How a Minibinder Meets the Edge of a Secretion-Signal Domain

The target is the Por secretion system C-terminal sorting domain-containing protein from Flavobacteriaceae, and the binder is a minibinder of 69 residues. The complexes discussed here are predicted structures, and the binding outcomes are computed from them, not measured.

Target sequence: MKQFYILIIISLLNLNYLSAQITFEWLTATDNGSTITETIDGITVTFHGANDETSDVIINTPSGYCNSSNNVSWEITDTMLVSFSFSEPVDIASIIAFNGRGQSNTYTFTAIGGENSPVIASIVDGCAPAVSLNWINVTSFTVSTPTENQFGFDNLVLKSSSTLSIFDISLKETVNVFPNPTSDFIQISGLIEDEKYIIYSVLGEELKNGVISSKEKIGIQHLNKGMYFLKLENGNTLKFIKE

Starting binder sequence: SLPERLARIVRAFFRSRGEDLDFTFLSQTRDKEGNPVLFYNAVNVDTGEPAEATVVQFPDGSLRVYLRR

Predicted starting complex, target first:
Amino acid sequence: MKQFYILIIISLLNLNYLSAQITFEWLTATDNGSTITETIDGITVTFHGANDETSDVIINTPSGYCNSSNNVSWEITDTMLVSFSFSEPVDIASIIAFNGRGQSNTYTFTAIGGENSPVIASIVDGCAPAVSLNWINVTSFTVSTPTENQFGFDNLVLKSSSTLSIFDISLKETVNVFPNPTSDFIQISGLIEDEKYIIYSVLGEELKNGVISSKEKIGIQHLNKGMYFLKLENGNTLKFIKE
Amino acid sequence: SLPERLARIVRAFFRSRGEDLDFTFLSQTRDKEGNPVLFYNAVNVDTGEPAEATVVQFPDGSLRVYLRR
Repeated sequence: MKQFYILIIISLLNLNYLSAQITFEWLTATDNGSTITETIDGITVTFHGANDETSDVIINTPSGYCNSSNNVSWEITDTMLVSFSFSEPVDIASIIAFNGRGQSNTYTFTAIGGENSPVIASIVDGCAPAVSLNWINVTSFTVSTPTENQFGFDNLVLKSSSTLSIFDISLKETVNVFPNPTSDFIQISGLIEDEKYIIYSVLGEELKNGVISSKEKIGIQHLNKGMYFLKLENGNTLKFIKE
Repeated sequence: SLPERLARIVRAFFRSRGEDLDFTFLSQTRDKEGNPVLFYNAVNVDTGEPAEATVVQFPDGSLRVYLRR
């Protein structure tokens, strides 16, 4: 029984180690003039209007839009480009967005950081379902429209990227052919796995193919003296000289 | 296929670092530059712990792995 409860507690703790989503409802937001800030669980979000000196960013309390919670609105006189910045990288699920123009308009949400596609949404005058972003590792994002418009927002849903690990894998820098020049055979150093290969002449004629590992020798005694290319399935192309 | 090939490469990378992750392909898309973006579930073969991975393949053949444990 004691060991069973320990395993349940460990499982529950592991579930709790997943970053909890935070909803920015702007209930504790600060109006800094041209910007709005809110900090929740050590994450600060800053909203910037299109012009830091002339933008009039408003915290509506209670909101005239959507419900009785706070929201933020900004009046636009020119082509809108506004931004959100974060005190640390975040994964962003969604945002409630609206306008006050009495019609729907097209807005583009563009992430900075991560490998995230822009989101294009039709934003209405009034409450609508949140815009799904589903972005990872974002440091900031912009919202733009090609026309003069309003932009209002509420419920920005995100979590810290602190549980996200990022790894870069480069296979090309570690692969070499030897000996070079050679008379009898070649070997390839730095292969992570067995690779399909093709040996080409300088004229592009395929002379030999097979599968190679880092330990194996490819016999080339039968080739005429000259230069050859070894192409690997992983995209590497290596030059060697038969002498 | 691309999902199977990238799963093998990524598994070998983590295995060389002392962690054996078995990847199950979910879906793929492209980013704004047109790079393939592949989504996987993963499990640590030794511990059974789950993970989620997103793998991006760049034009030079290099990969970026976004891993959430």

How does the starting design sit? Its last strand, strand 4, lies beside a target strand: binder L63, V65 and L67 form backbone hydrogen bonds with target I169, F167 and S165. Around that seam, binder Y66 packs on target E115, I136, L164 and I166, while R64 and R68 form salt bridges with target acids, R64 with E115 and D168, R68 with D91. Helix 1 of the binder covers the nonpolar side of the same region, with F13 on target F167 and I169, and F14 on F167. Near the helix's start, R5 and R8 pair with target E195 and E193. On the other side, binder K32 packs on target P118, and V56 and F58 pack on E115. This is the first current lead.

What happens if three nonpolar contacts change together? The first variant carries F14->D + F58->L + Y66->V. In the current lead, F14 in helix 1 packs on target F167, F58 in strand 3 packs on E115, and Y66 in strand 4 covers E115, I136, L164 and I166.

Result: the variant is predicted to bind more weakly, and the current lead stays. The model gives no reliable placement for the edited binder, so its new contacts can't be read. A likely factor is the loss of two aromatic rings, one of them replaced by a charge, but the three edits can't be told apart.

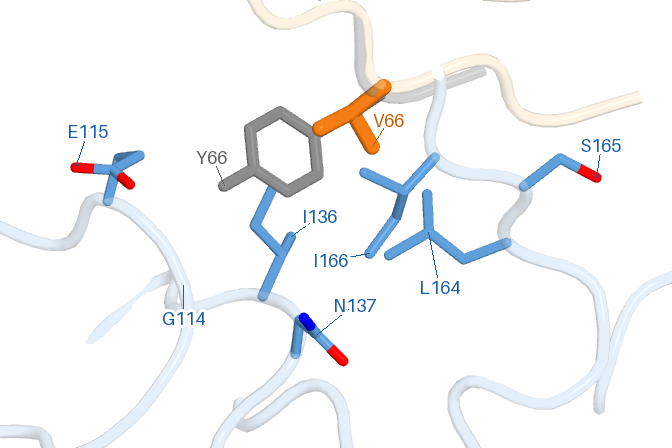
Y66->V laid onto the earlier design's pose, with the old side chain in gray, the new one in orange and target residues G114, E115, I136, N137, L164, S165 and I166 in blue. In every panel, a dashed line is a polar contact in that particular model; a bond that most other predictions lack is treated as absent in the text.

Can position 14 keep its ring but gain a polar group? This variant makes one edit, F14->Y, in helix 1, where F14 packs on target F167.

Result: predicted binding is weaker, so F14 remains in the current lead. Again the pose is too uncertain to show what Y14 touches. Tyrosine is nearly the same size as phenylalanine, so the added polar hydroxyl is the likelier problem beside a nonpolar partner.

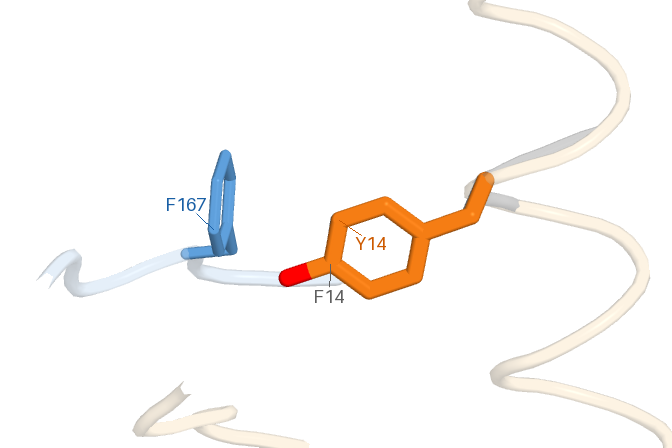
F14->Y laid onto the earlier design's pose, near target F167.

Would a smaller nonpolar side chain do at that spot? The next variant pairs F14->V with E52->K. F14 still packs on target F167; E52, in strand 3, has no steady contact with the target.

Result: computed binding goes down, and neither edit is kept. No dependable contacts can be described for V14 or K52. Valine is nonpolar but much smaller than phenylalanine, which may leave F167 less well covered, though the charge reversal at position 52 could also contribute.

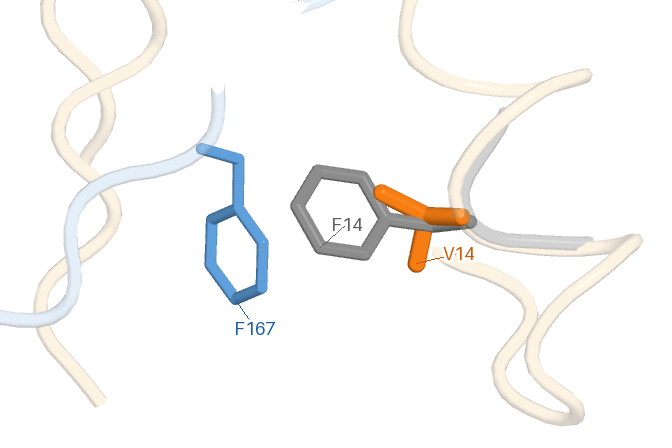
F14->V, from the variant that also carries E52->K, laid onto the earlier design's pose near target F167.

What if the same valine comes with a different partner? Here the edits are F14->V + P50->K. F14 has its usual contact with target F167, and P50, in strand 3, makes no steady target contact.

Result: this combination is predicted to be deleterious, and the current lead is unchanged. The new interface is unresolved in the model. Valine's smaller size is again a plausible cause, but P50->K is untested alone and may share the blame.

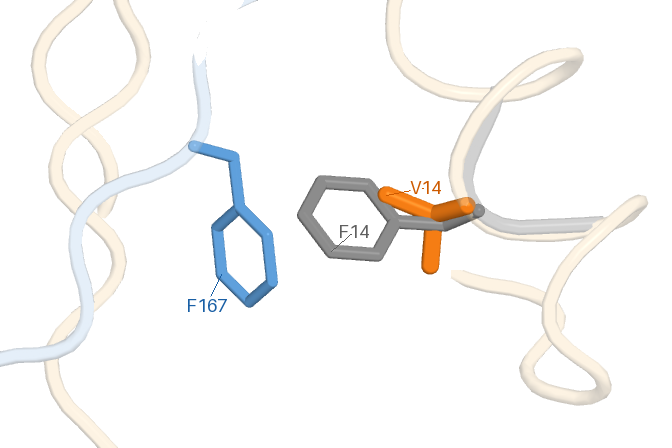
F14->V, from the variant that also carries P50->K, laid onto the earlier design's pose near target F167.

What do three edits spread over the helix and strand 1 do? The variant is R8->K + F13->P + D31->N. In the current lead, R8 forms a salt bridge with target E193, F13 packs on F167 and I169, and D31 only grazes E115 and S117.

Result: predicted binding is much stronger, and all three edits carry forward into a new current lead. K8 now packs on E193, P13 keeps I169 but gives up F167, and N31 hydrogen-bonds to E115 and packs on it. Elsewhere, binder V10 gains packing on I169, and the K32 side chain gains a hydrogen bond to the backbone of A111. One likely help is that neutral asparagine removes a negative charge next to acidic E115, but the gain belongs to the trio until edits are separated.

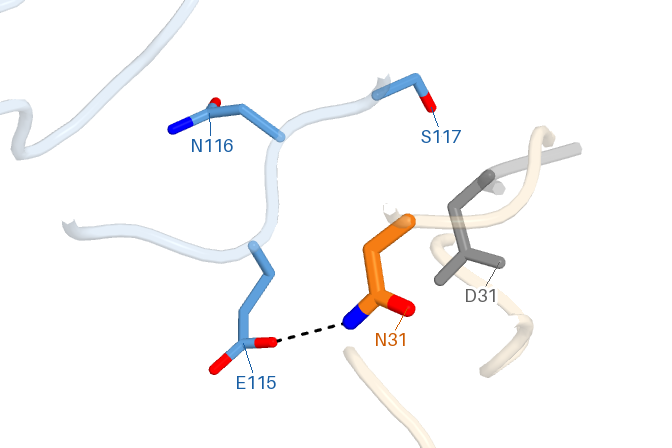
D31->N in the binder, with target residues E115, N116 and S117.

Can the helix take a bulkier residue next to its new contact? This variant joins V10->Y and T54->M. V10, in helix 1, packs on target I169; T54, in strand 3, packs on I136.

Result: computed binding drops sharply, and both edits are dropped. No trustworthy pose emerges for Y10 or M54. Both replacements are larger than the residues they displace, so crowding is a reasonable guess, but which one matters more is unknown.

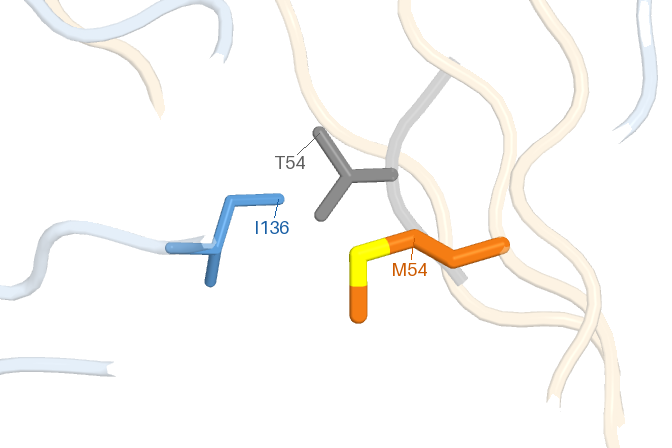
T54->M laid onto the earlier design's pose, near target I136.

Does the helix need lysine at position 8, or will arginine serve? The single edit K8->R restores the starting residue. K8 packs on target E193.

Result: the edit is predicted to be neutral, so the current lead keeps K8. R8 regains its salt bridge with E193. Both side chains are long and positively charged, which probably explains why the acid accepts either. It also suggests that R8->K adds little to the earlier three-edit gain.

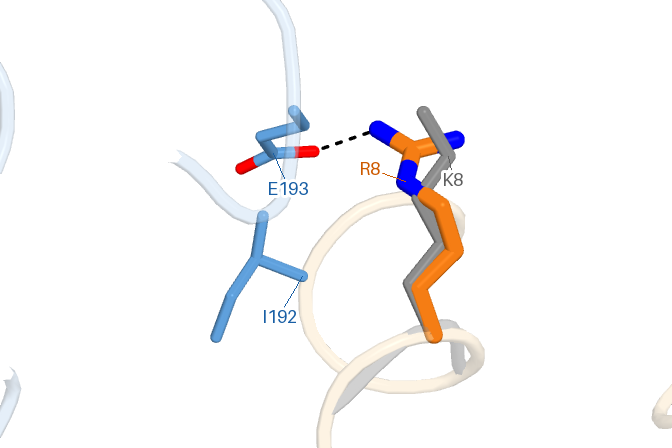
K8->R, with the old binder laid onto the new pose, near target residues I192 and E193.

What changes if a strand residue swaps one nonpolar side chain for another? The edit is L63->M, in strand 4. L63 shares a backbone hydrogen bond with target I169, and its side chain packs on L171.

Result: the variant is predicted to bind more tightly, and M63 joins the current lead. The backbone bond stays, while packing moves from L171 to I169. Y66 also gains contact with G114, and F58 loses its contact with E115. Methionine's flexible, nonpolar chain may suit I169, though the contact changes are small and partly offsetting.

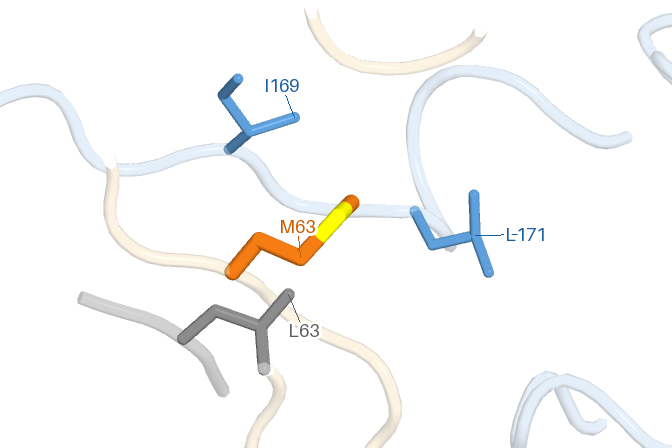
L63->M in the binder, with target residues I169 and L171.

Could an aromatic ring replace the lysine beside the proline? This variant carries K32->F + M63->L, the second edit undoing the one just adopted. K32, in a loop, packs on target P118 and its side chain hydrogen-bonds to the backbone of A111. M63 pairs with I169 through its backbone and packs on it.

Result: predicted binding is far weaker, and K32 and M63 stay. F32 has no steady target contact, L63 keeps only the backbone bond, and Y66 loses its hydrogen bond to E115. Phenylalanine can't replace lysine's side-chain hydrogen bond, a likely part of the cost. Returning to leucine at 63 already carries a predicted penalty, so the loss isn't all due to position 32.

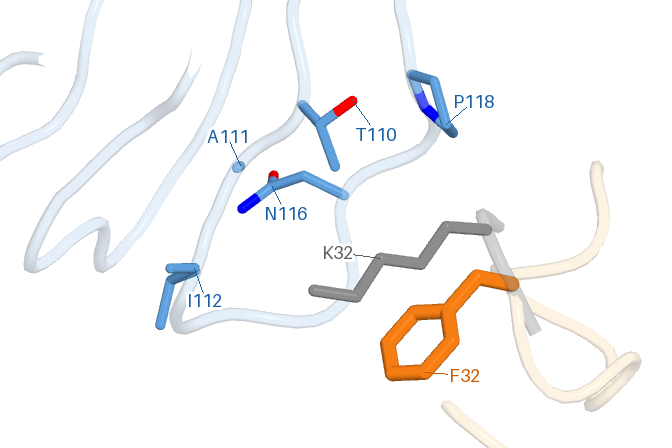
K32->F in the binder, with target residues T110, A111, I112, N116 and P118.

Does a residue that doesn't touch the target matter? The edit E52->K stands alone this time. E52, in strand 3, has no steady target contact.

Result: it is predicted to be strongly deleterious, and E52 is retained. The variant's placement is uncertain, and the contacts don't explain the loss. The edit does reverse a charge, so an effect within the binder itself is possible but not shown.

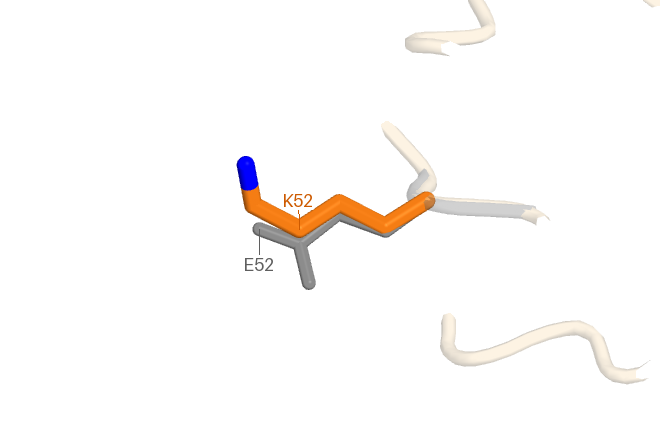
E52->K laid onto the earlier design's pose, with no target residue close enough to be drawn.

How much change can the strand's far end tolerate? This variant combines V10->L + L67->D + R68->Y. V10 packs on target I169. L67 shares a backbone hydrogen bond with S165 and packs on F167. R68 forms a salt bridge with D91, hydrogen-bonds to T163 and packs on L164, although it also lies near the like-charged K159.

Result: computed binding falls by a large margin, and none of the edits is adopted. Their new contacts can't be assigned with confidence. A charge at 67 facing F167, and the loss of the positive charge facing D91, are both plausible causes; the trial doesn't separate them from V10->L.

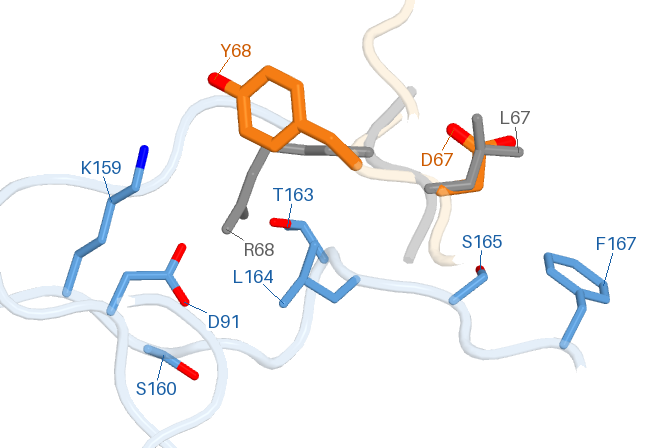
R68->Y and L67->D laid onto the earlier design's pose, with target residues D91, K159, S160, T163, L164, S165 and F167.

What if the end of the helix changes along with position 52? The edits are R17->P + E52->K. In the current lead, neither R17 in helix 1 nor E52 in strand 3 makes a steady target contact.

Result: the pair is predicted to bind much more weakly, so both original residues remain. The model offers no firm pose. E52->K alone already shows a large predicted loss, so this result says little about R17->P.

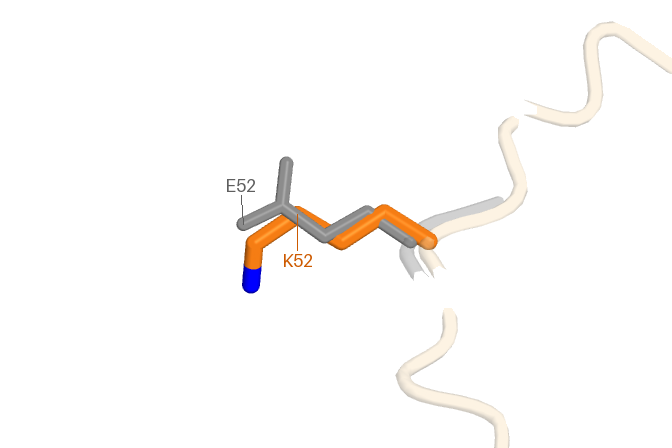
E52->K, from the variant that also carries R17->P, laid onto the earlier design's pose, with no target residue close enough to be drawn.

Is there a nonpolar replacement for the ring at position 14? This variant has F14->L + V56->A. F14 packs on target F167, and V56, in strand 3, packs on E115.

Result: predicted binding is stronger, and both edits enter the current lead. L14 packs on F167 and also reaches I169, while A56 still packs on E115. R17 gains packing on F167 and a side-chain hydrogen bond to the backbone of D168, E19 gains packing on F167, and I9 loses L171. Leucine stays nonpolar and is larger than valine, which may be why it works where the other replacements do not; V56->A may also help.

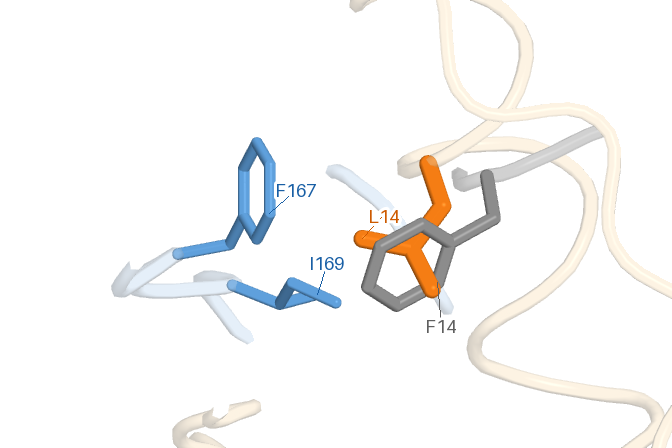
F14->L in the binder, with target residues F167 and I169.

Can the helix and the strand both give up a leucine? The edits are L14->M + L67->G. L14 packs on target F167 and I169; L67 packs on F167 and shares a backbone hydrogen bond with S165.

Result: the variant is predicted to be markedly worse, and both leucines stay. Its contacts remain unresolved. Glycine has no side chain to cover F167, a likely cost, but the share due to methionine at 14 can't be judged.

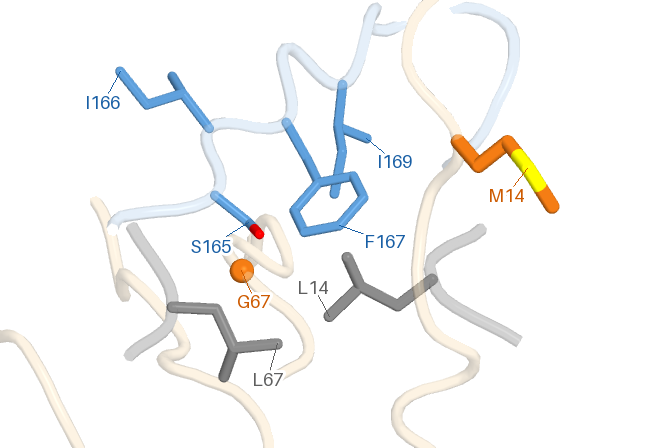
L67->G and L14->M laid onto the earlier design's pose, with target residues S165, I166, F167 and I169.

What if a residue meets the target only through its backbone? The edit is R30->Y, in strand 1, where R30 makes a backbone hydrogen bond to target S117.

Result: there is no real change in predicted binding, and R30 stays. Y30 keeps the same backbone bond to S117. Since that contact doesn't depend on the side chain, the tolerance makes sense.

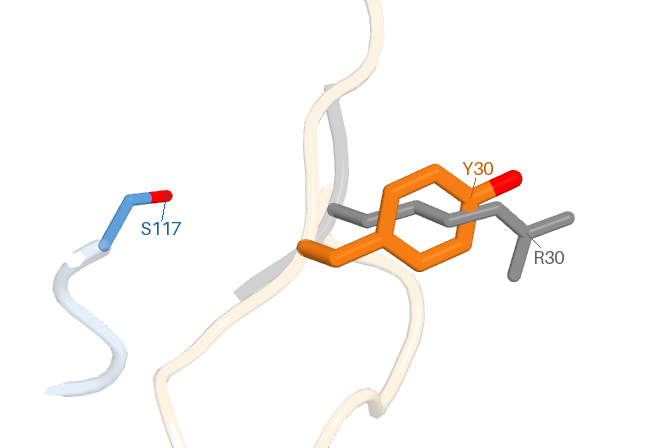
R30->Y in the binder, with target residue S117.

Can the tyrosine at the center of strand 4 become a lysine? This variant makes three edits, R5->F + P13->M + Y66->K. R5 has only a marginal contact with target I192, P13 packs on I169 and E173, and Y66 packs on G114, E115, I136, N137, L164 and I166 and hydrogen-bonds to E115.

Result: predicted binding is far weaker, and the current lead stands. No reliable new contacts can be named. Losing the aromatic ring at Y66, which touches so many target residues, is a likely contributor, but R5->F and P13->M came with it.

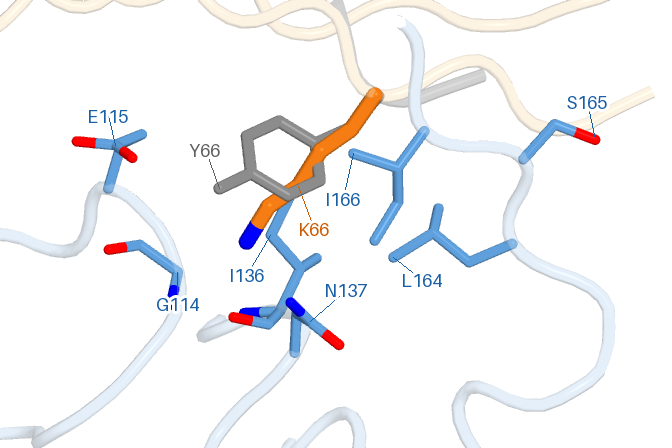
Y66->K laid onto the earlier design's pose, with target residues G114, E115, I136, N137, L164, S165 and I166.

The overall best is therefore the variant that introduced F14->L + V56->A. Relative to the start it carries R8->K, F13->P, F14->L, D31->N, V56->A and L63->M, and its predicted binding is far stronger.

Final binder sequence: SLPERLAKIVRAPLRSRGEDLDFTFLSQTRNKEGNPVLFYNAVNVDTGEPAEATVAQFPDGSMRVYLRR

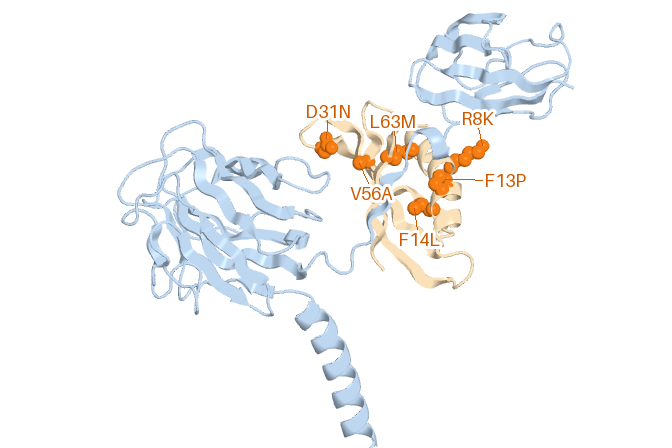
The whole final complex, with the target in pale blue, the binder in pale orange and the side chains that differ from the start shown as orange spheres.

What does this target want from a binder? The predictions favor a strand laid along target S165 to I169, with backbone pairing at binder positions 63, 65 and 67. At 63, methionine is favored over leucine. At 67, leucine covers F167; aspartate and glycine both appear in much weaker variants, though always with other edits. At 66, a large aromatic residue that can also hydrogen-bond looks valuable, since valine and lysine both sit in losing combinations.

The helix should offer nonpolar cover to F167 and I169. At 14, leucine is the favored choice, with the caution that it arrived alongside V56->A; tyrosine alone is worse, and valine and aspartate fare poorly in company. Proline at 13 and valine at 10 belong to the best design, but neither has been tested alone.

Charge needs matching to place. Near E193, either lysine or arginine serves. Near E115, neutral N31 is in the favored design where acidic D31 is not. R64 and R68 answer target acids, though R64 is never varied and R68 only in a group. K32 seems worth keeping for its contacts with A111 and P118, and position 30 can vary while its backbone bond holds. Finally, avoid assuming that a residue without target contacts is free to change: E52->K alone is predicted to cost a great deal, for reasons the contacts don't reveal.